Biochemist: The target is the tail terminator from Caudoviricetes, with this sequence: MTLPDIELLIEQHLSDAVYTDTALPEPPWDDIYPMAVYNRLPAGGVDPDGLADRALVGFLIIGEDRHKAQEAAREVADLMLNDGFAYEIHHDGRDWLIENVEQVSGGANELDVNPDNRFVELSFWVTVSLRF

The starting minibinder is: SVDEEYHRKFEEGLKAVRELFQLAKKYLGGVDPDKVRQALFSILWATFRAIDAEYHLKDAIENQ

The predicted pose of the binder on its target:
Amino acid sequence: MTLPDIELLIEQHLSDAVYTDTALPEPPWDDIYPMAVYNRLPAGGVDPDGLADRALVGFLIIGEDRHKAQEAAREVADLMLNDGFAYEIHHDGRDWLIENVEQVSGGANELDVNPDNRFVELSFWVTVSLRF
Amino acid sequence: SVDEEYHRKFEEGLKAVRELFQLAKKYLGGVDPDKVRQALFSILWATFRAIDAEYHLKDAIENQ
Repeated sequence: MTLPDIELLIEQHLSDAVYTDTALPEPPWDDIYPMAVYNRLPAGGVDPDGLADRALVGFLIIGEDRHKAQEAAREVADLMLNDGFAYEIHHDGRDWLIENVEQVSGGANELDVNPDNRFVELSFWVTVSLRF
Repeated sequence: SVDEEYHRKFEEGLKAVRELFQLAKKYLGGVDPDKVRQALFSILWATFRAIDAEYHLKDAIENQ
């Protein structure tokens, strides 16, 4: 039994709205901004019962300027917390559900002193669990 | 202006991290690619924090 790929699910959910990838694309970036660069961080994991996977996912939202980064971060957070992301997945002959998405940090980590700060940090716990 | 230097450093930081990622893919193909990606993401995060911290320090010195 293999677990669903949470990073792939996130990419599929966000990519129509904002450039989303686990790595930076090739420059120049002027025509690509804003960008959501994200990765599964080394925290959480498979629950003791082996029936759920809890992932901490970190985002860096990078814009051409501060306003664009903030705007994109709000959109990413809205999409991640939207009911449309909580859906049933058929994987490895079993049914799984994106059971829960919890925002841990972000959206407000803009530094007022630096008016040119062009990135926003977001973090979410994403839980995928087996449906019996 | 000063703002233009910050933006140049920001873009140079992005390019440097991307080059590290490409180098890692090329020479560390036998290493777990997820671990490499996680490490490079952490470096990107730290790089942006460092660039922003430098700005705050300069601002504090110049505008006390």

All structures and effects on binding here come from computational prediction, not from experiment. How does the candidate with binder replacement Phe21→Gln fare?

Structural biologist: It is favored by the calculation and becomes the current lead. On binder helix 1, phenylalanine touches only target Ala23, whereas glutamine also reaches Leu24. A flexible, polar side chain may suit this loop better.

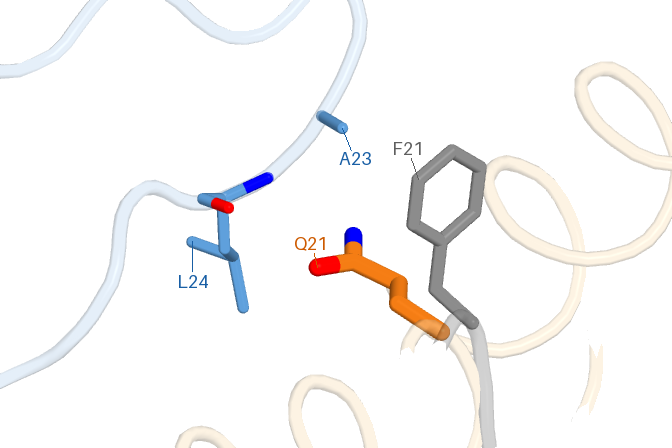
Phe21→Gln beside target Ala23 and Leu24, with the old side chain gray, the new one orange and target residues blue. The close-ups each come from a single predicted structure, whose polar contacts are dashed; some don't hold up in repeat predictions, and the text doesn't count them.

Biochemist: What about Phe10→Leu/Glu11→Leu, on the same helix?

Structural biologist: The pair is strongly disfavored, and the binder cannot be placed reliably. In the current lead, Phe10 rests against target Ile62, Arg118 and Phe119, while Glu11 hydrogen-bonds to target Tyr33 and forms a salt bridge with Arg118. Leucines supply neither the ring nor the charge.

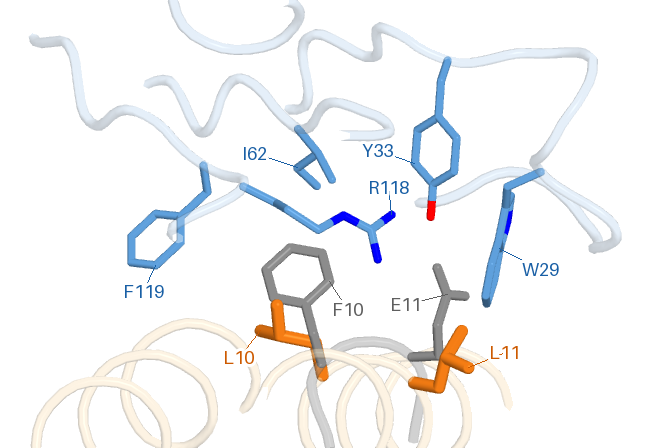
Phe10→Leu/Glu11→Leu overlaid on the earlier pose, with target Tyr33, Ile62, Arg118 and Phe119.

Biochemist: And Phe41→Met, on helix 2?

Structural biologist: That is predicted to be deleterious. The ring covers target Val37, Tyr38, Asn39, Leu41, Gly58, Phe59 and Leu60, but methionine lies against Glu121 instead. This mostly strand surface seems to prefer a broad, flat partner.

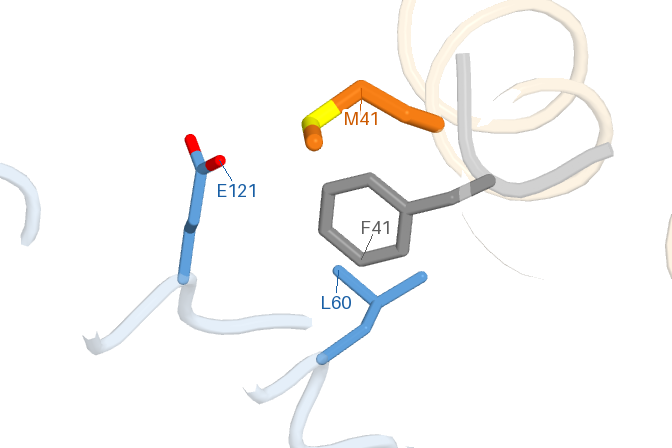
Phe41→Met near target Leu60 and Glu121, with the old binder overlaid on the new pose.

Biochemist: How does Glu11→Asp/Gln21→Met compare?

Structural biologist: The calculation disfavors it and yields no dependable binding geometry. Aspartate keeps the charge but may be too short to reach target Tyr33 and Arg118. Methionine also removes the amide beside target Ala23 and Leu24, so either replacement could be responsible.

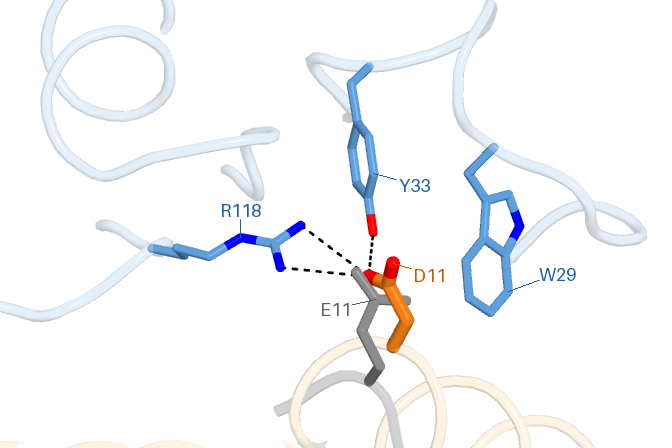
Glu11→Asp with target Trp29, Tyr33 and Arg118.

Biochemist: What happens with Glu11→Thr/Gln21→Val?

Structural biologist: This candidate is predicted to be highly deleterious, with its placement uncertain. Threonine cannot form the salt bridge to target Arg118, and valine offers the Ala23 loop less reach than glutamine. Their effects cannot be separated.

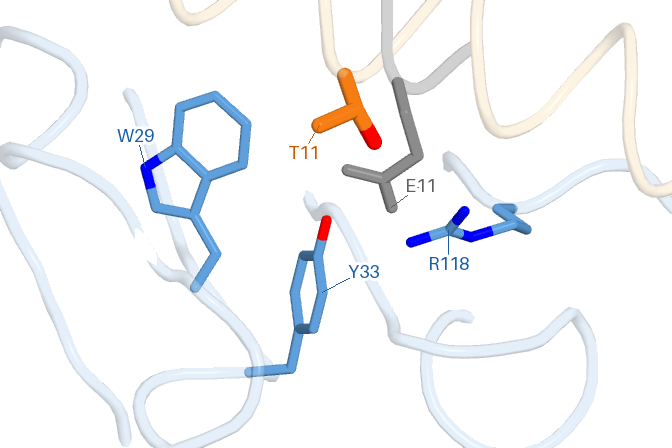
Glu11→Thr superimposed on the earlier pose, beside target Trp29, Tyr33 and Arg118.

Biochemist: What does Tyr6→Arg/Phe10→Tyr do?

Structural biologist: It is heavily disfavored, and no trustworthy complex emerges. Binder Tyr6, on helix 1, lies against target Asp116 and Asn117 and hydrogen-bonds to the Arg118 backbone. Arginine may not reproduce that fit, and an added hydroxyl at position 10 may be costly to bury near target Ile62.

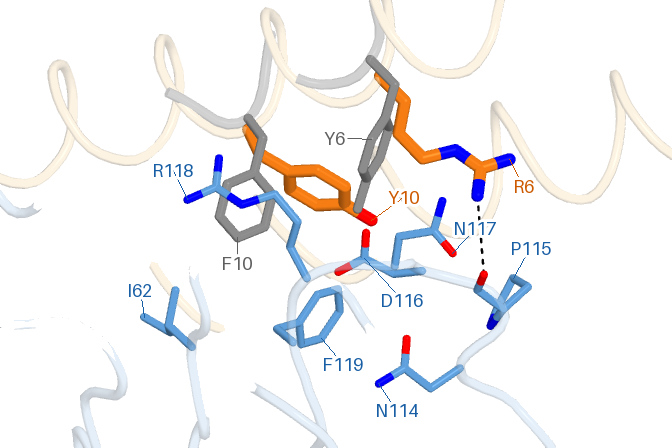
Tyr6→Arg/Phe10→Tyr with target Ile62, Asp116, Asn117, Arg118 and Phe119.

Biochemist: And Phe10→Leu alone?

Structural biologist: The predicted effect is strongly deleterious, so this replacement does harm even with binder Glu11 intact. The new contacts are uncertain, but hydrophobicity alone apparently cannot substitute for the ring against target Ile62, Arg118 and Phe119.

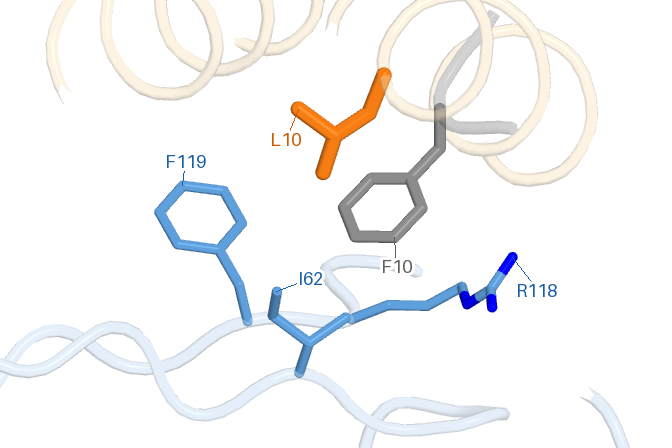
Phe10→Leu laid onto the earlier pose, among target Ile62, Arg118 and Phe119.

Biochemist: Where does Tyr6→Asn come out?

Structural biologist: It is sharply disfavored, leaving the binder's position unresolved. Asparagine can form hydrogen bonds, but it is probably too short to reach the target Arg118 backbone while covering Asp116 and Asn117 as tyrosine does.

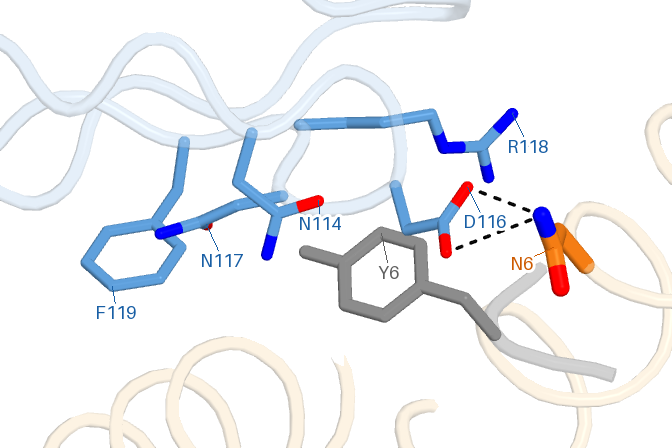
Tyr6→Asn beside target Asp116, Asn117 and Arg118.

Biochemist: What about Arg37→Ala, on helix 2?

Structural biologist: It is predicted to be neutral, and the current lead keeps arginine. The salt bridge to target Glu7 disappears and alanine only grazes target Asn39, while binder Arg18 gains packing against target Leu24. That bridge appears dispensable, perhaps because water competes for both charges.

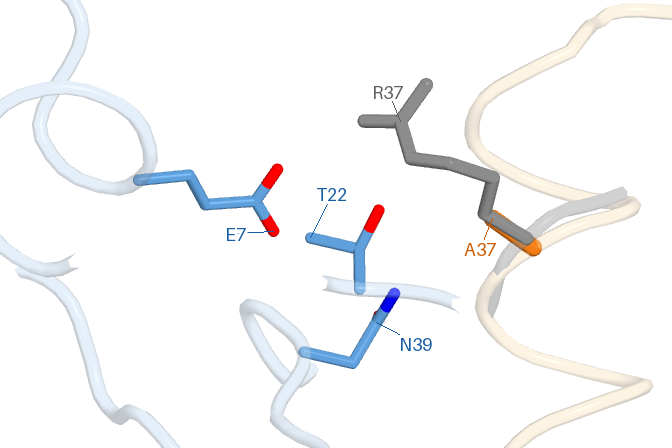
Arg37→Ala with target Glu7, Thr22 and Asn39.

Biochemist: How does Glu11→Trp/Tyr55→Leu fare?

Structural biologist: The calculation strongly disfavors it and settles on no credible arrangement. Tryptophan puts uncharged bulk where glutamate pairs with target Tyr33 and Arg118. On helix 2, leucine removes the ring resting on target Asn114 and Pro115. Both could contribute.

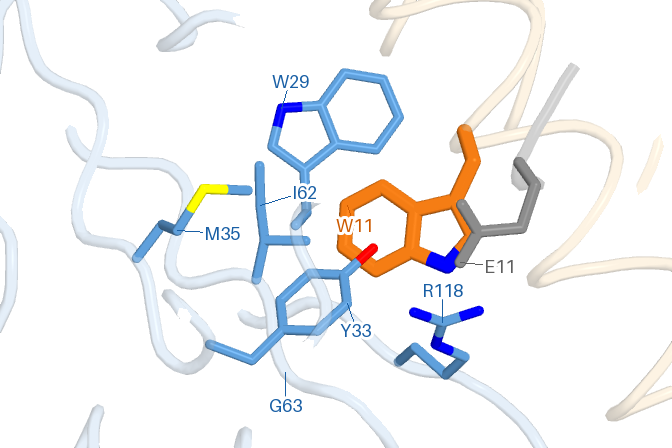
Glu11→Trp overlaid on the earlier pose, near target Trp29, Tyr33, Ile62 and Arg118.

Biochemist: And Tyr6→Leu/Arg18→Lys?

Structural biologist: Together they are predicted to be very deleterious, and the new contacts cannot be assigned. Leucine cannot make tyrosine's hydrogen bond to target Arg118. Binder Arg18, on helix 1, bonds to the target Leu24 backbone and runs along Pro25, Glu26 and Pro27, a fit that lysine may not match without the flat guanidinium group.

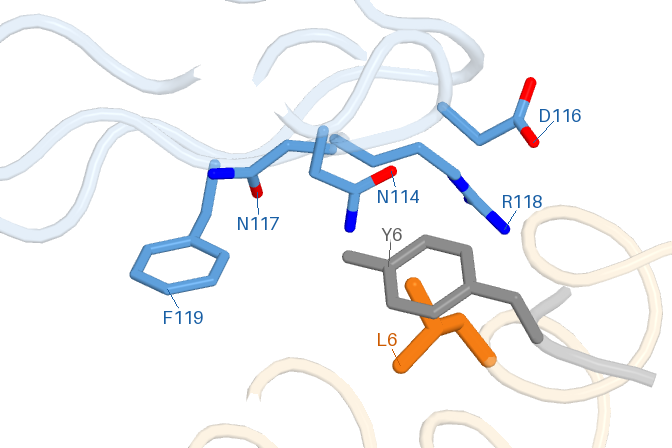
Tyr6→Leu laid onto the earlier pose, with target Asp116, Asn117 and Arg118.

Biochemist: What is the result for Phe10→Lys?

Structural biologist: It is disfavored by a wide margin, with no convincing docking. Lysine would trade aromatic packing for a positive charge beside target Arg118 and the nonpolar Ile62 and Phe119, probably a poor match.

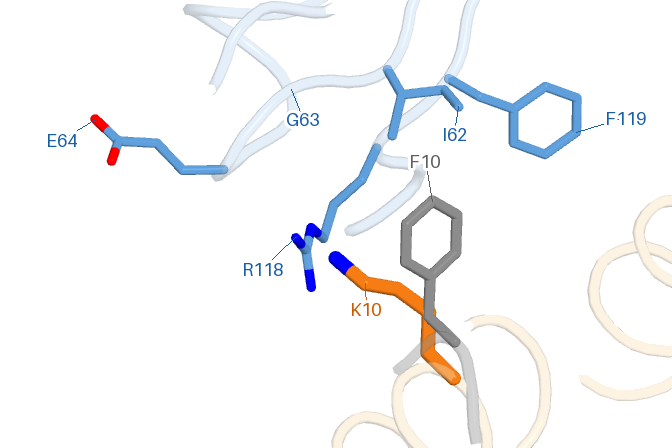
Phe10→Lys superimposed on the earlier pose, near target Ile62, Glu64, Arg118 and Phe119.

Biochemist: What about Phe48→Trp, on helix 2?

Structural biologist: A large deleterious effect is predicted, and the binding mode becomes uncertain. Phenylalanine sits against target Ile62 and Phe119, and those strands may leave no room for a larger ring system.

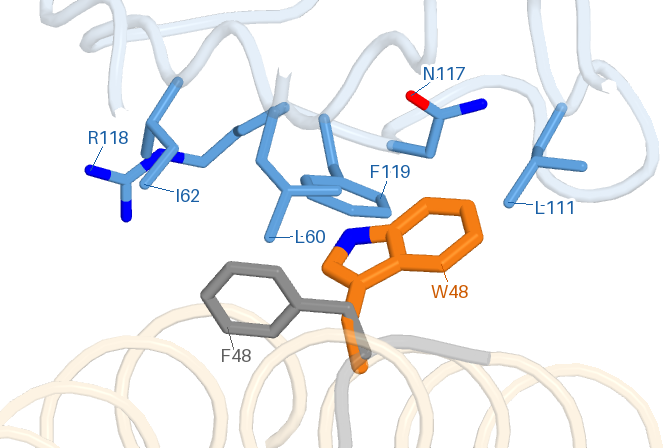
Phe48→Trp with target Leu60, Ile62 and Phe119.

Biochemist: And Phe48→Val?

Structural biologist: This candidate is strongly favored and becomes the current lead. Valine keeps target Phe119 and contacts Leu60 in place of Ile62. Meanwhile, binder Leu14 reaches target Ile62, and binder His7 hydrogen-bonds to target Arg118. Taken with the tryptophan result, this suggests that a smaller side chain lets both helices seat better.

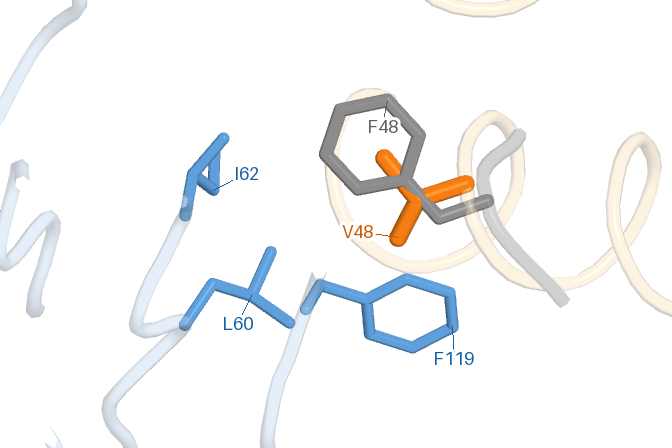
Phe48→Val with target Leu60, Ile62 and Phe119.

Biochemist: How does Phe10→Trp/Leu14→Val compare?

Structural biologist: The calculation heavily disfavors it and gives no reliable placement. Tryptophan may crowd the site formed by target Ile62, Arg118 and Phe119. One turn along helix 1, valine may fall short of target Leu24, Trp29 and Ile62, which leucine spans. Neither effect is isolated here.

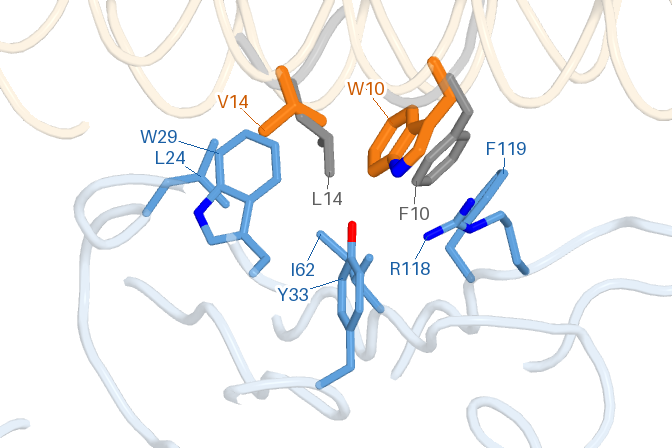
Phe10→Trp/Leu14→Val overlaid on the earlier pose, with target Leu24, Trp29, Ile62 and Phe119.

Biochemist: What happens with Trp45→Ile/His56→Asn?

Structural biologist: The pair is predicted to be beneficial, and both helix 2 replacements enter the current lead. Isoleucine retains packing on target Leu60 and Glu121, giving up tryptophan's Gly58 contact and hydrogen bond to Glu121. Asparagine touches target Val113, as histidine does, and binder Asp52 gains a hydrogen bond to target Asn117. Less bulk may help the helix settle, but neither replacement can be credited alone.

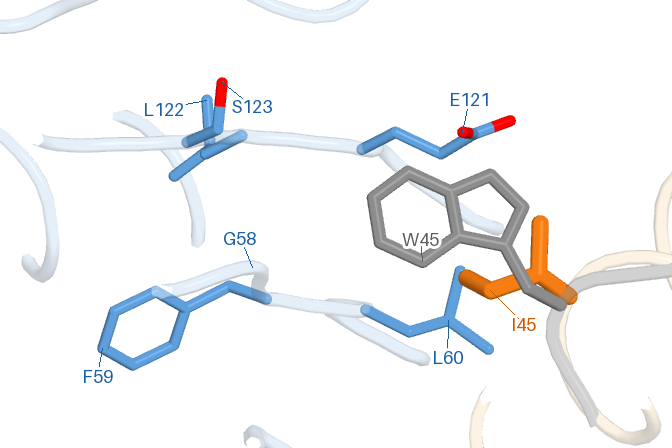
Trp45→Ile beside target Gly58, Leu60 and Glu121.

Biochemist: What does Tyr55→Gln do?

Structural biologist: It is strongly disfavored. Tyrosine lies across target Val113, Asn114 and Pro115, whereas the candidate binds in a different pose, with glutamine just brushing target Pro28. The ring probably helps hold helix 2 against the Pro115 loop.

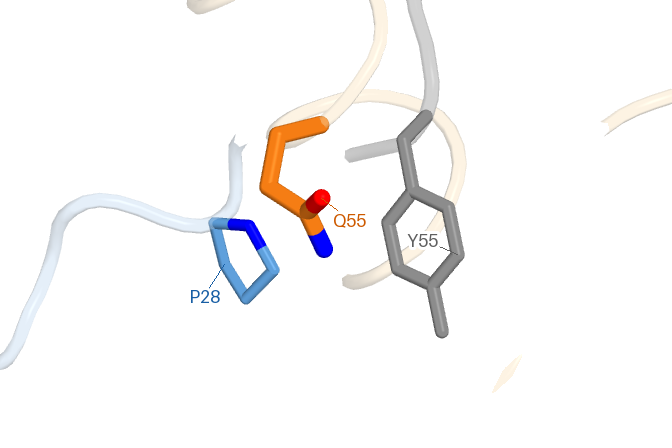
Tyr55→Gln near target Pro28, with the old binder overlaid on the new pose.

Biochemist: And Asp52→Ala/Asn56→His?

Structural biologist: The prediction is neutral, so the current lead stands. Alanine still touches target Phe119 but loses the hydrogen bonds to Asn114 and Asn117, a cost perhaps offset by removing a negative charge near target Asp112. Histidine only skims target Val113 and Asn114, while asparagine rests on Val113.

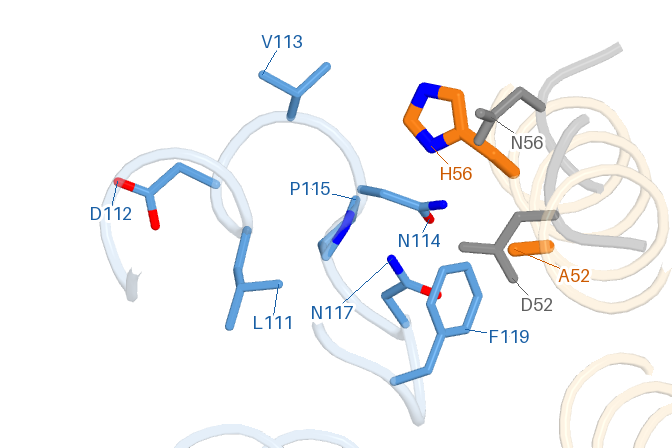
Asp52→Ala/Asn56→His with target Asp112, Val113, Asn114, Asn117 and Phe119.

Biochemist: Which candidate ranks highest overall?

Structural biologist: The one carrying Phe21→Gln/Trp45→Ile/Phe48→Val/His56→Asn. It is strongly favored over the start, and its interface is predicted with confidence. Its sequence is: SVDEEYHRKFEEGLKAVRELQQLAKKYLGGVDPDKVRQALFSILIATVRAIDAEYNLKDAIENQ

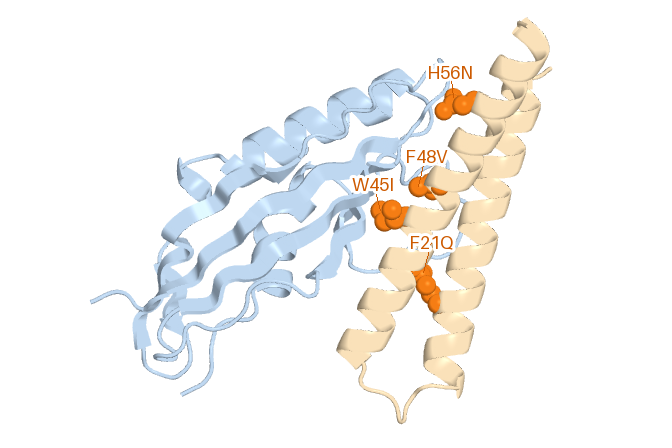
The whole final complex, with the target pale blue, the binder pale orange and side chains that differ from the start as orange spheres.

Biochemist: So what does this target want from a binder?

Structural biologist: On helix 1, the predictions favor Tyr6 against the target's Asp116 loop and Phe10 against target Ile62, Arg118 and Phe119, with polar Gln21 beside target Leu24. They also support keeping the binder's acidic Glu11, hydrophobic Leu14 and long, basic Arg18, though that evidence comes only from paired replacements.

On helix 2, they favor aromatic Phe41 across the target's strands, Tyr55 on its Pro115 loop, and a small hydrophobic residue, valine, at position 48. Binder Ile45 and Asn56 are favored as a pair. The charges at binder positions 37 and 52 appear less important, although the latter changes only alongside position 56.

The calculations argue against removing the binder's rings at positions 6, 10, 41 and 55, or enlarging the one at 48. This target seems to reward aromatic surfaces at those four anchors and compact side chains in the middle of helix 2.